# Side-chain replacements in a minibinder against XerD

The starting design was a 64-residue minibinder with three helices, modelled against the tyrosine recombinase XerD from Clostridia. All structures and binding outcomes described here came from computation, and none was measured.

Target sequence: MELTEVKPIDIQNCLKSTLSYSNDRQRRSYFLLKRVFREAIVNGYCDKNPCDYVKPPKRIKKEAEYFSPDNLVHLFDDDSSVCRMFQLDLWTGLRRGELLALSWDNIDLDNRYLKVCQTLVHTSCGDRIVQTTKSRRDRLIPLHSNAIAILHQIRSQDVSDGFLFVSPITHTVISLRRYNRLYRMFYEQQKTKYPDLQYLTPHKLRHSYATYLIQCGADIETLRALLGHVDITTTQRYVHSNFNQMCKAVNNLKFE

Starting binder: QDEYDEQDREDEEEWREWREYAEENGLPASNYDAFVEFLKLTGRLTPVSELELQYWARIFRENQ

Folding the sequences together gives this model.
Amino acid sequence: MELTEVKPIDIQNCLKSTLSYSNDRQRRSYFLLKRVFREAIVNGYCDKNPCDYVKPPKRIKKEAEYFSPDNLVHLFDDDSSVCRMFQLDLWTGLRRGELLALSWDNIDLDNRYLKVCQTLVHTSCGDRIVQTTKSRRDRLIPLHSNAIAILHQIRSQDVSDGFLFVSPITHTVISLRRYNRLYRMFYEQQKTKYPDLQYLTPHKLRHSYATYLIQCGADIETLRALLGHVDITTTQRYVHSNFNQMCKAVNNLKFE
Amino acid sequence: QDEYDEQDREDEEEWREWREYAEENGLPASNYDAFVEFLKLTGRLTPVSELELQYWARIFRENQ
Repeated sequence: MELTEVKPIDIQNCLKSTLSYSNDRQRRSYFLLKRVFREAIVNGYCDKNPCDYVKPPKRIKKEAEYFSPDNLVHLFDDDSSVCRMFQLDLWTGLRRGELLALSWDNIDLDNRYLKVCQTLVHTSCGDRIVQTTKSRRDRLIPLHSNAIAILHQIRSQDVSDGFLFVSPITHTVISLRRYNRLYRMFYEQQKTKYPDLQYLTPHKLRHSYATYLIQCGADIETLRALLGHVDITTTQRYVHSNFNQMCKAVNNLKFE
Repeated sequence: QDEYDEQDREDEEEWREWREYAEENGLPASNYDAFVEFLKLTGRLTPVSELELQYWARIFRENQ
């Protein structure tokens, strides 16, 4: 079938064959076809996009993926320094760059908090540590007892000076690329132990932190403070899904 | 979010290519020596990166 012979009904029939697929996959299929015909028009193969006459599959707000409790138990069933780095990310909710820029100078184990005042960013000239105080975005994060235990383990086994997570070769901070490679290597190791282990990207550690904090009763403003900067779209999703929590909060109102 | 920059896209493509290479060669994705070799063959390693990955590959083997 030539591109000029493709009609809107042919697009609809193709999309019907995707009805067993997820909404996201159905939408990707529609927009892929639309792009194919858009490029075909640019290159002179046809003069109309048949996808323009077909309703796209409706966008369904997707629940953000996060680690299940069993997935976390299996993923973190390991006693390596690599495992401890990702465990700390889960228990602190830090952005990847914030985690990699952690220094012992910014951690107070006795008073159980850390100060987020710098982050690692990727630039065209390589990874650089930037101070968040230029943007007035410093924050204090209280540490769960599990984060404290992990930090004690890191300190007892790490000979590096200043930064928590450093290259064993250069003794400088682990790069963003290295973090990504280490996570993938670590995941594959744990999948050999637990073949049903679901793959989730390391961003989902921070997302899981946020999700479980809400489930444990943290309010949205507290979560925004802990995370530093939360996308409004994500916050709006929590507000809509939490009407029962709003009822609970109002019913608990007291003037004492 | 800054973590979805061009570097993250390149790293995702690298991982997808590695899994494809491993499957084509009958290797598990957990074969870290083959992963290091793949990165060398595709021009994705510096000498320092190679030493670092070899160190971590050894650590992963010793933890099994």

The binder sat along the target helix running from Arg177 to Thr192. Its first helix offered Asp8, Glu10, Asp11 and Glu14 to XerD's Arg96, Arg177 and Arg181. From its second helix, Tyr32 and Phe35 rested on target Met185, while its third helix placed Trp56 and Phe60 against a nonpolar patch around target Val82. Each mutant was made from the best design so far, called the reference, and compared with it.

## Leu45→Val

Binder Leu45, in the loop before the third helix, only grazed target Arg181. With valine there, the mutant scored far below the starting design, which remained the reference. The model could not place it reliably. So marginal a contact did not explain the loss, though a β-branched side chain may have disturbed the loop.

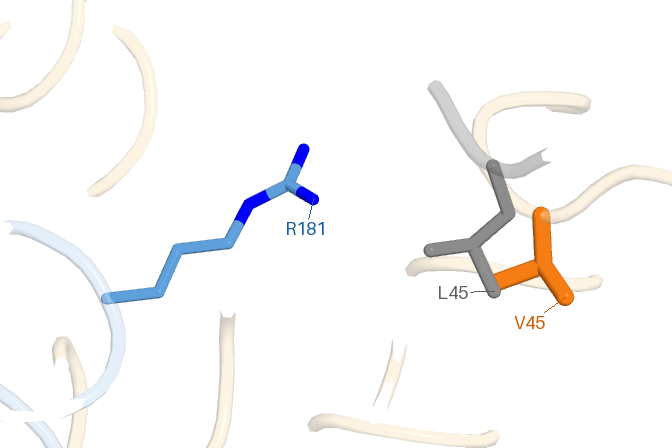
Leu45→Val overlaid on the reference pose near target Arg181, with the old side chain gray, the new one orange and the target residue blue. Each close-up shows one of several predicted models, with close polar atoms joined by dashes; the discussion ignores those that don't recur across predictions.

## Ala29→Pro

Binder Ala29 lay against target Glu188 from the loop between the first two helices. The proline mutant was more likely to bind, by the model, and became the reference. Pro29 touched the same glutamate, so the benefit may have come from its ring stiffening the loop in a suitable shape.

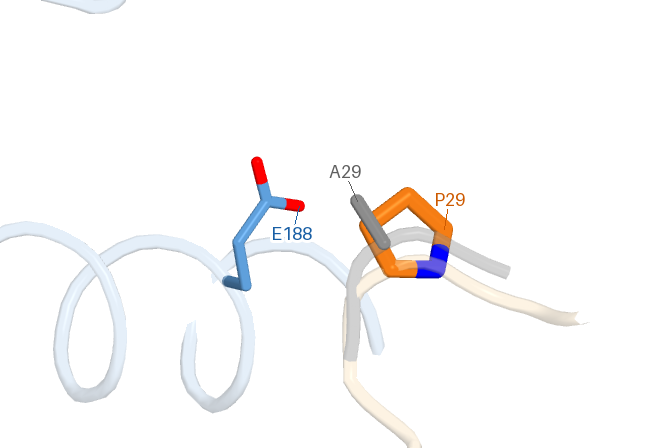
Ala29→Pro beside target Glu188.

## Ser30→Asp/Phe60→Tyr/Asn63→Asp

The binder's loop residue Ser30 touched target Glu188. In the third helix, Phe60 rested on XerD's Val82, Met185, Phe186 and Gln189, and Asn63 brushed its Asp78, Ser80 and Gln189. This mutant was expected to be a much weaker binder and was dropped. No dependable pose emerged. New carboxylates near acidic target residues could have been repelled, and a hydroxyl may have suited the nonpolar patch poorly, but these effects were not separated.

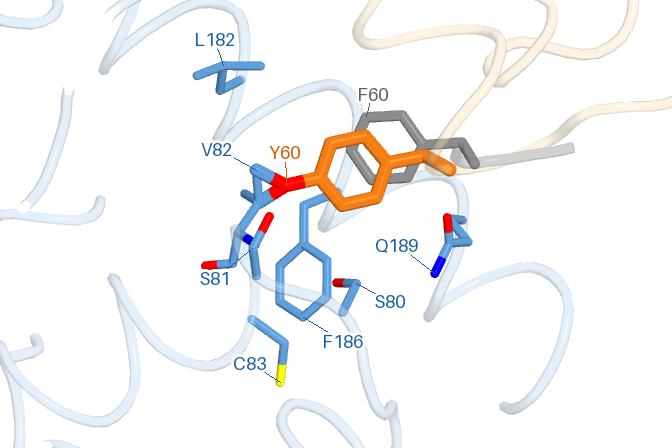
Phe60→Tyr among target Ser80, Ser81, Val82, Cys83, Leu182, Phe186 and Gln189.

## Glu12→Gln/Pro29→Val/Phe60→Glu

Binder Glu12, in the first helix, lay at the fringe of target Arg184 and Thr201; Pro29 met target Glu188, and Phe60 covered the nonpolar patch. The combination scored far below the reference and was not kept. Its placement was uncertain. Burying a charge at position 60 was a plausible cost, although the other replacements may have contributed.

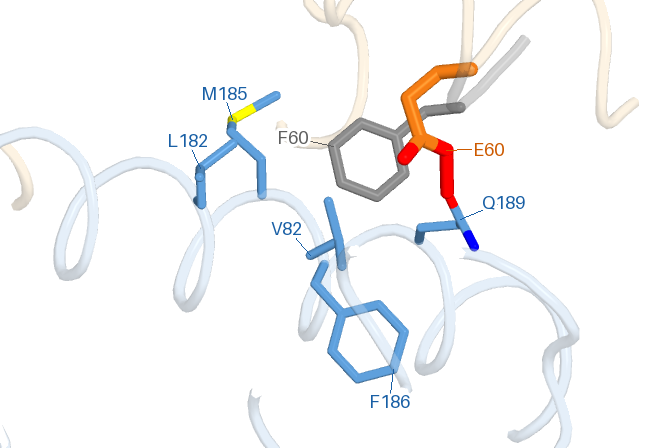
Phe60→Glu with target Val82, Leu182, Met185, Phe186 and Gln189.

## Asp11→Trp/Trp15→Gln/Tyr32→Leu

Binder Asp11 formed a salt bridge with target Arg177 and a hydrogen bond with Asn180. Binder Trp15 lay across target Arg184, Met185 and Glu188, hydrogen bonding to the last, and Tyr32 made hydrogen bonds to the target backbone at Met185 and Gln189. By the model, the mutant was far less likely to bind, and the reference stood. No convincing complex formed, perhaps because charge pairing, hydrogen bonds and aromatic packing were all disturbed together.

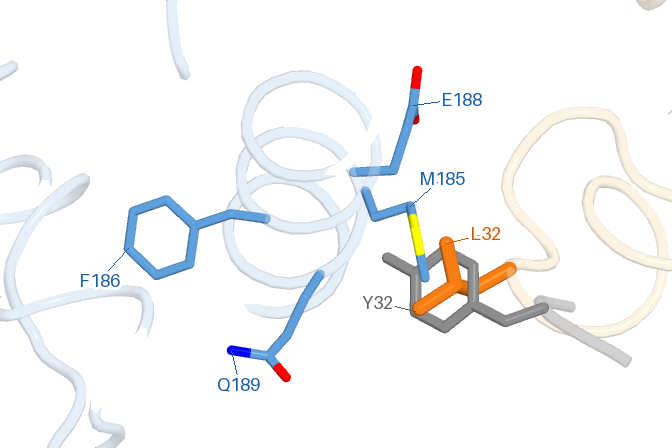
Tyr32→Leu superimposed on the reference pose, with target Met185, Phe186, Glu188 and Gln189.

## Gln7→Glu/Phe35→Tyr/Leu53→Phe

Each binder helix carried a replacement. Gln7 had hydrogen bonded to target His122, Phe35 had touched target Met185, and Leu53 had leaned on target Arg178 and Arg181. The mutant scored below the reference and was set aside. Tyr35 and Phe53 kept the same partners, whereas Glu7 lost the histidine contact and sat near target Asp127. Repulsion there may have hurt, though it was not tested alone.

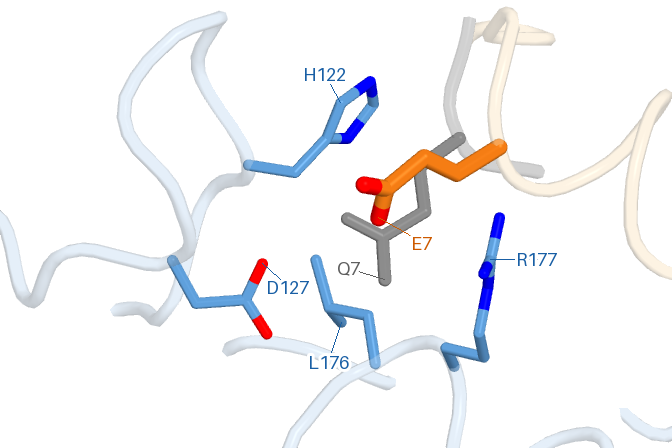
Gln7→Glu near target His122, Asp127, Leu176 and Arg177.

## Asp11→Glu

This replacement lengthened binder Asp11, the partner of target Arg177 and Asn180, by one methylene. A much weaker binder was predicted, so aspartate stayed. Glu11 still hydrogen bonded to Asn180, but its salt bridge moved to target Arg96, leaving only packing against Arg177. Binder Trp15 also lost its hydrogen bond to target Glu188. Since the charge was unchanged, the position of the carboxylate seemed to matter.

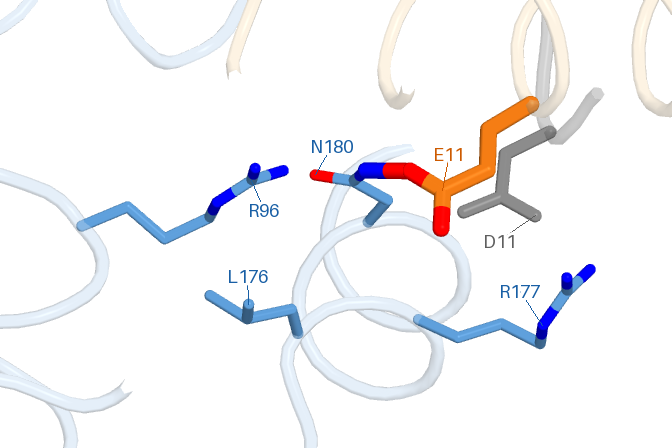
Asp11→Glu with target Arg96, Leu176, Arg177 and Asn180.

## Glu10→Leu/Glu12→Lys/Glu14→Lys

In the binder's first helix, Glu10 paired with target Arg177 and Glu14 with target Arg181, while Glu12 made only glancing contact. The mutant scored far below the reference and was discarded. The model found no settled arrangement for it. Removing three acids and adding two lysines probably spoiled the charge match with this arginine-rich face.

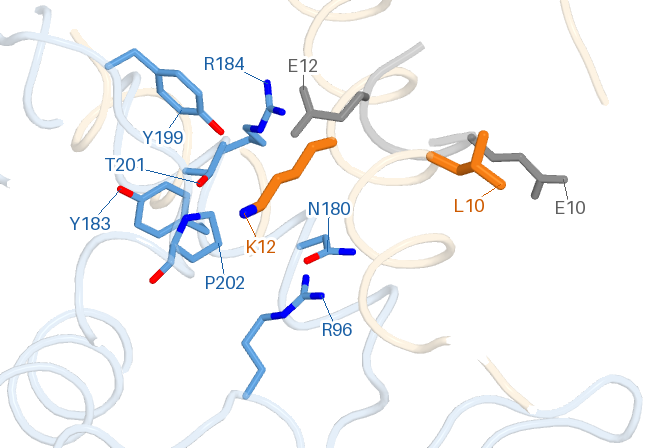
Glu10→Leu and Glu12→Lys overlaid on the reference pose, with target residues including Arg96, Asn180, Arg184 and Thr201.

## Glu12→Phe

Binder Glu12, which only skimmed target Arg184 and Thr201, was replaced alone. The model rated this mutant less likely to bind, and the reference was retained. Phe12 hardly reached Arg184 and gained no real packing. The contacts explained little, but losing a negative charge near a basic surface may have counted.

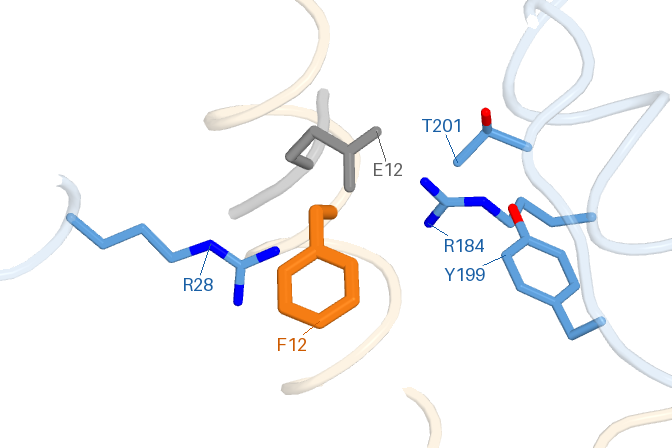
Glu12→Phe with target Arg28, Arg184, Tyr199 and Thr201.

## Pro29→Lys/Tyr32→Asn/Glu52→Asp

Binder Pro29 and Tyr32 met the target helix around Met185, Glu188 and Gln189. Glu52, in the binder's third helix, hydrogen bonded to XerD's Ser167, touched its Ile169 and paired with its Arg178. Expected to bind far more weakly, the mutant was not carried forward. It had no trustworthy pose. A looser loop and shorter reach at positions 32 and 52 were all possible causes.

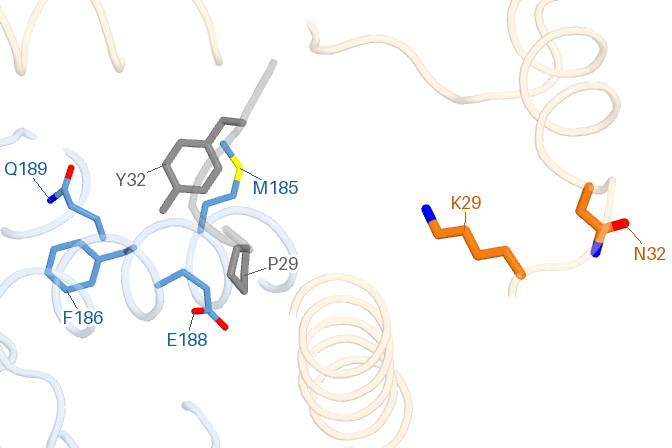
Tyr32→Asn and Pro29→Lys placed on the reference pose, near target Met185, Phe186, Glu188 and Gln189.

## Arg19→His

Arg19, in the binder's first helix, made a salt bridge with target Glu188. The histidine mutant scored about level with the reference, which was kept. His19 hydrogen bonded to Glu188, while binder Trp15 lost its own bond to that residue. Elsewhere, binder Asp11 gained a backbone hydrogen bond with target Arg184, and binder Glu24 reached target Phe31 and Arg38. The gains and losses may have cancelled.

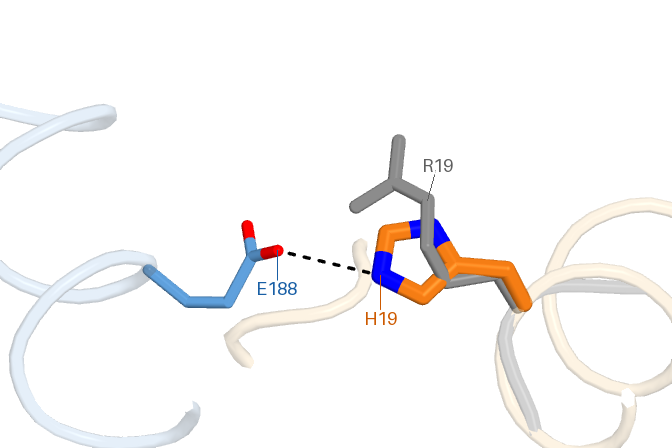
Arg19→His beside target Glu188, with the earlier binder superimposed on the mutant's pose.

## Ser30→Tyr/Phe60→His/Asn63→His

Binder Ser30 adjoined target Glu188, Phe60 covered the nonpolar patch, and Asn63 lightly touched the target's Asp78 loop. Binding was much less likely for this mutant, by the model, and the reference held. Tyr30 reached target Thr192, and His63 settled against that loop, hydrogen bonding to Asp78. His60 bonded to target Gln189 but left Val82, Met185 and Phe186, and binder Trp15 lost its hydrogen bond. The added peripheral contacts apparently could not make up for the lost nonpolar packing.

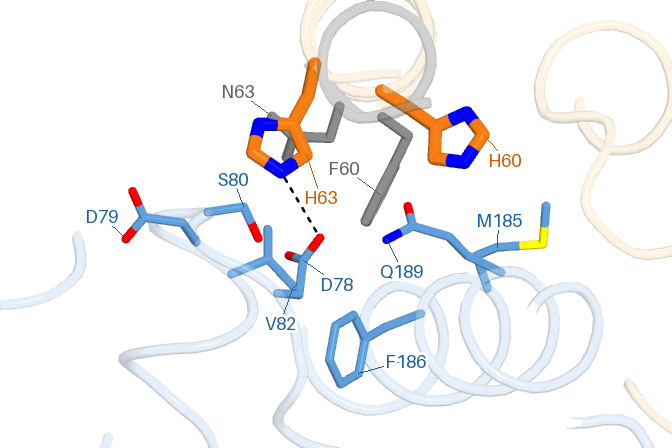
Phe60→His and Asn63→His with target Asp78, Asp79, Ser80, Val82, Met185, Phe186 and Gln189.

## Gln7→Ser/Phe35→Met/Leu53→Glu

Binder Gln7 bonded to target His122, Phe35 rested on target Met185, and Leu53 lay against target Arg178 and Arg181. This mutant scored above the reference and took its place, carrying Pro29 along.

Glu53 formed salt bridges with both arginines, Met35 touched target Arg181 as well as Met185, and Ser7 nearly let go of His122. Target Arg177 switched its salt bridge from binder Glu10 to Glu14, and binder Tyr32 gained a hydrogen bond to target Arg178. An acid plausibly suited the arginines better than leucine or phenylalanine had, but the gain belonged to the three replacements together.

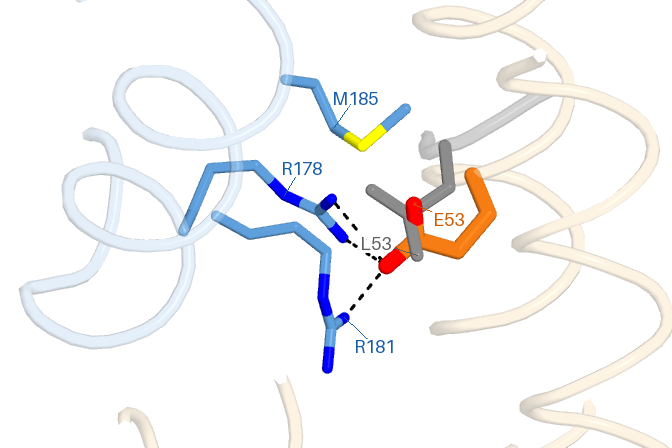
Leu53→Glu with target Arg178, Arg181 and Met185.

## Glu14→Ala/Tyr55→His/Asn63→Arg

In the new reference, binder Glu14 bridged target Arg177 and Arg181, Tyr55 lay on target Pro168, and Asn63 hydrogen bonded to target Asp78 and Gln189. The mutant was expected to be a far weaker binder and was dropped. Its position on XerD was unresolved. Loss of the Glu14 salt bridges was a likely contributor, alongside the changes in the third helix.

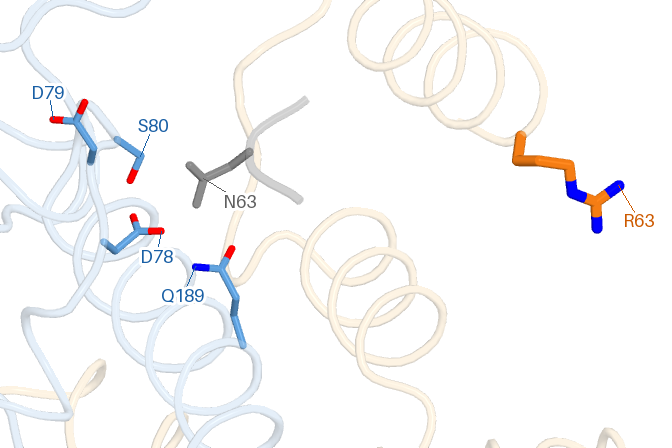
Asn63→Arg overlaid on the reference pose, near target Asp78, Asp79, Ser80 and Gln189.

## Trp15→Tyr/Ser49→Asp/Glu53→Asp

Binder Trp15 now rested on target Arg184 and Tyr199. In the third helix, Ser49 grazed target Arg178, and Glu53 paired with target Arg178 and Arg181. Predicted binding was essentially unchanged, so the reference stayed. Tyr15 kept the tryptophan's partners and hydrogen bonded to target Glu188, Asp53 preserved the salt bridges, and Asp49 paired with Arg178. Conserving the ring and the acid may have been enough, with little to gain from an arginine already engaged.

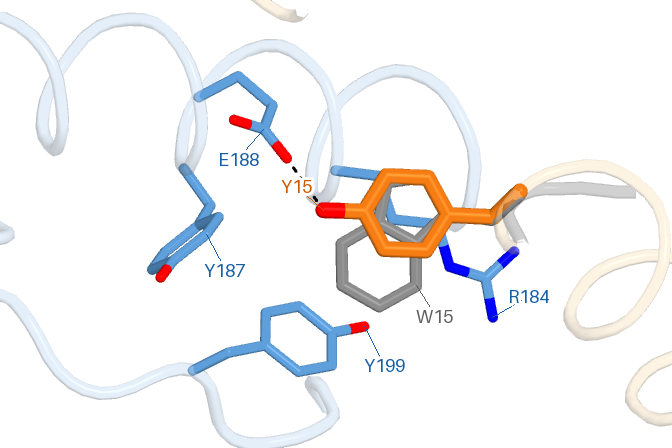
Trp15→Tyr among target Arg184, Tyr187, Glu188 and Tyr199, with the earlier binder laid onto the mutant's pose.

## Glu14→Asn/Glu53→Ile/Phe60→Met

Binder Glu14 and Glu53 together engaged target Arg177, Arg178 and Arg181, while Phe60 contacted target Val82, Leu182, Met185 and Phe186. The mutant scored far below the reference and was not adopted. No reliable complex was obtained. Neutralizing both acids probably weakened the hold on the arginines, and methionine may have fitted the patch less well than a ring.

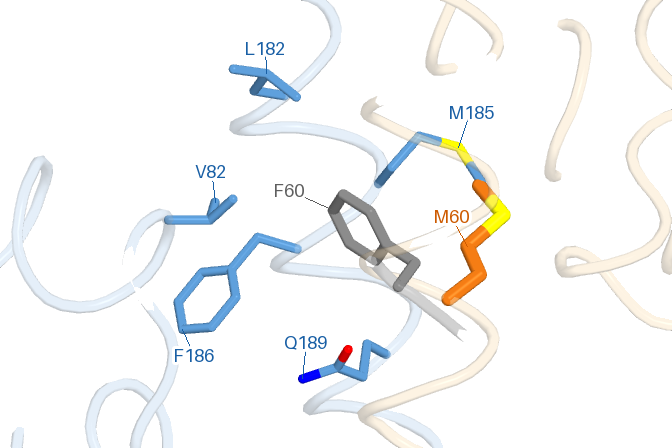
Phe60→Met superimposed on the reference pose, with target Val82, Leu182, Met185, Phe186 and Gln189.

## Glu14→Met

Here binder Glu14, the partner of target Arg177 and Arg181, was the only residue changed. The model found the mutant far less likely to bind, and glutamate was retained. Met14 made no lasting contact with XerD, although binder Trp15 gained packing against Arg181. Because methionine is similar in length but uncharged, the result pointed to the carboxylate, consistent with the mutants that had carried lysine, alanine or asparagine here.

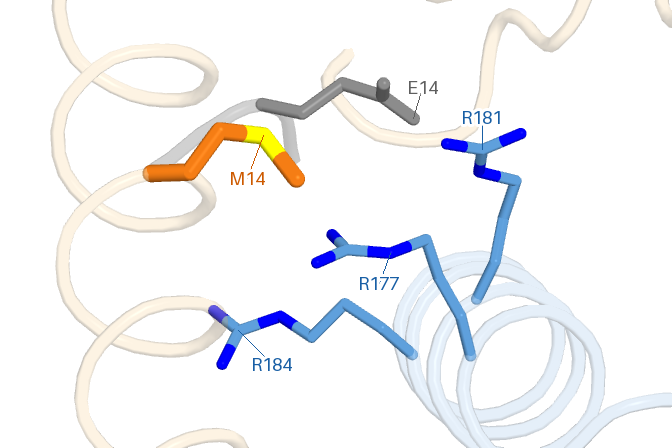
Glu14→Met near target Arg177, Arg181 and Arg184.

## Gln7→Ser/Ala29→Pro/Phe35→Met/Leu53→Glu

The best design overall carried these four replacements. It scored far above the starting design, and its interface was predicted with confidence.

Final binder: QDEYDESDREDEEEWREWREYAEENGLPPSNYDAMVEFLKLTGRLTPVSELEEQYWARIFRENQ

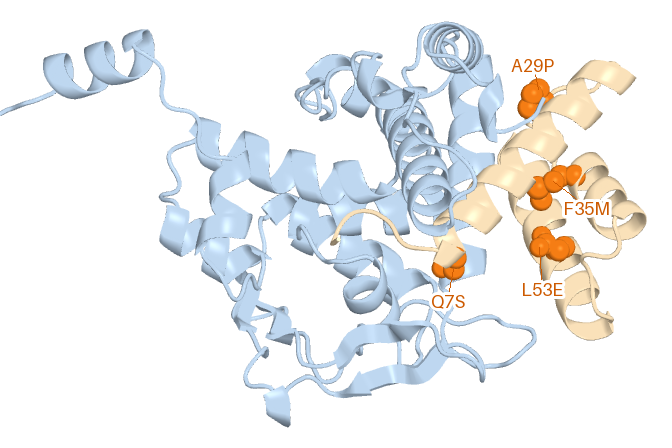
The whole final complex, with XerD pale blue, the binder pale orange and the side chains that differ from the start as orange spheres.

## What the predictions favored against XerD

The predictions favored well-placed acids facing XerD's arginines. Single replacements gave the clearest support to binder Glu14, between target Arg177 and Arg181, and to the short Asp11, beside target Arg177 and Asn180. Binder Asp5 and Asp8 paired with target Arg96, and Glu52 with target Arg178, though none was tested alone. At binder position 53, either glutamate or aspartate reached target Arg178 and Arg181.

Next to these charges, the favored design offered nonpolar surface: Trp56 and Phe60 on the patch around target Val82 and Leu182, Tyr32 and Met35 on target Met185, and an aromatic ring at position 15 against target Arg184. Every mutant lacking Phe60 fared much worse, though each carried other replacements too. In the binder's loops, the model preferred proline to alanine at 29 and leucine to valine at 45.

The changes to avoid, on these predictions, were neutralizing or reversing the acids at binder positions 12 and 14, lengthening Asp11 and, less certainly, putting polar groups at position 60 or new acids beside the target's own.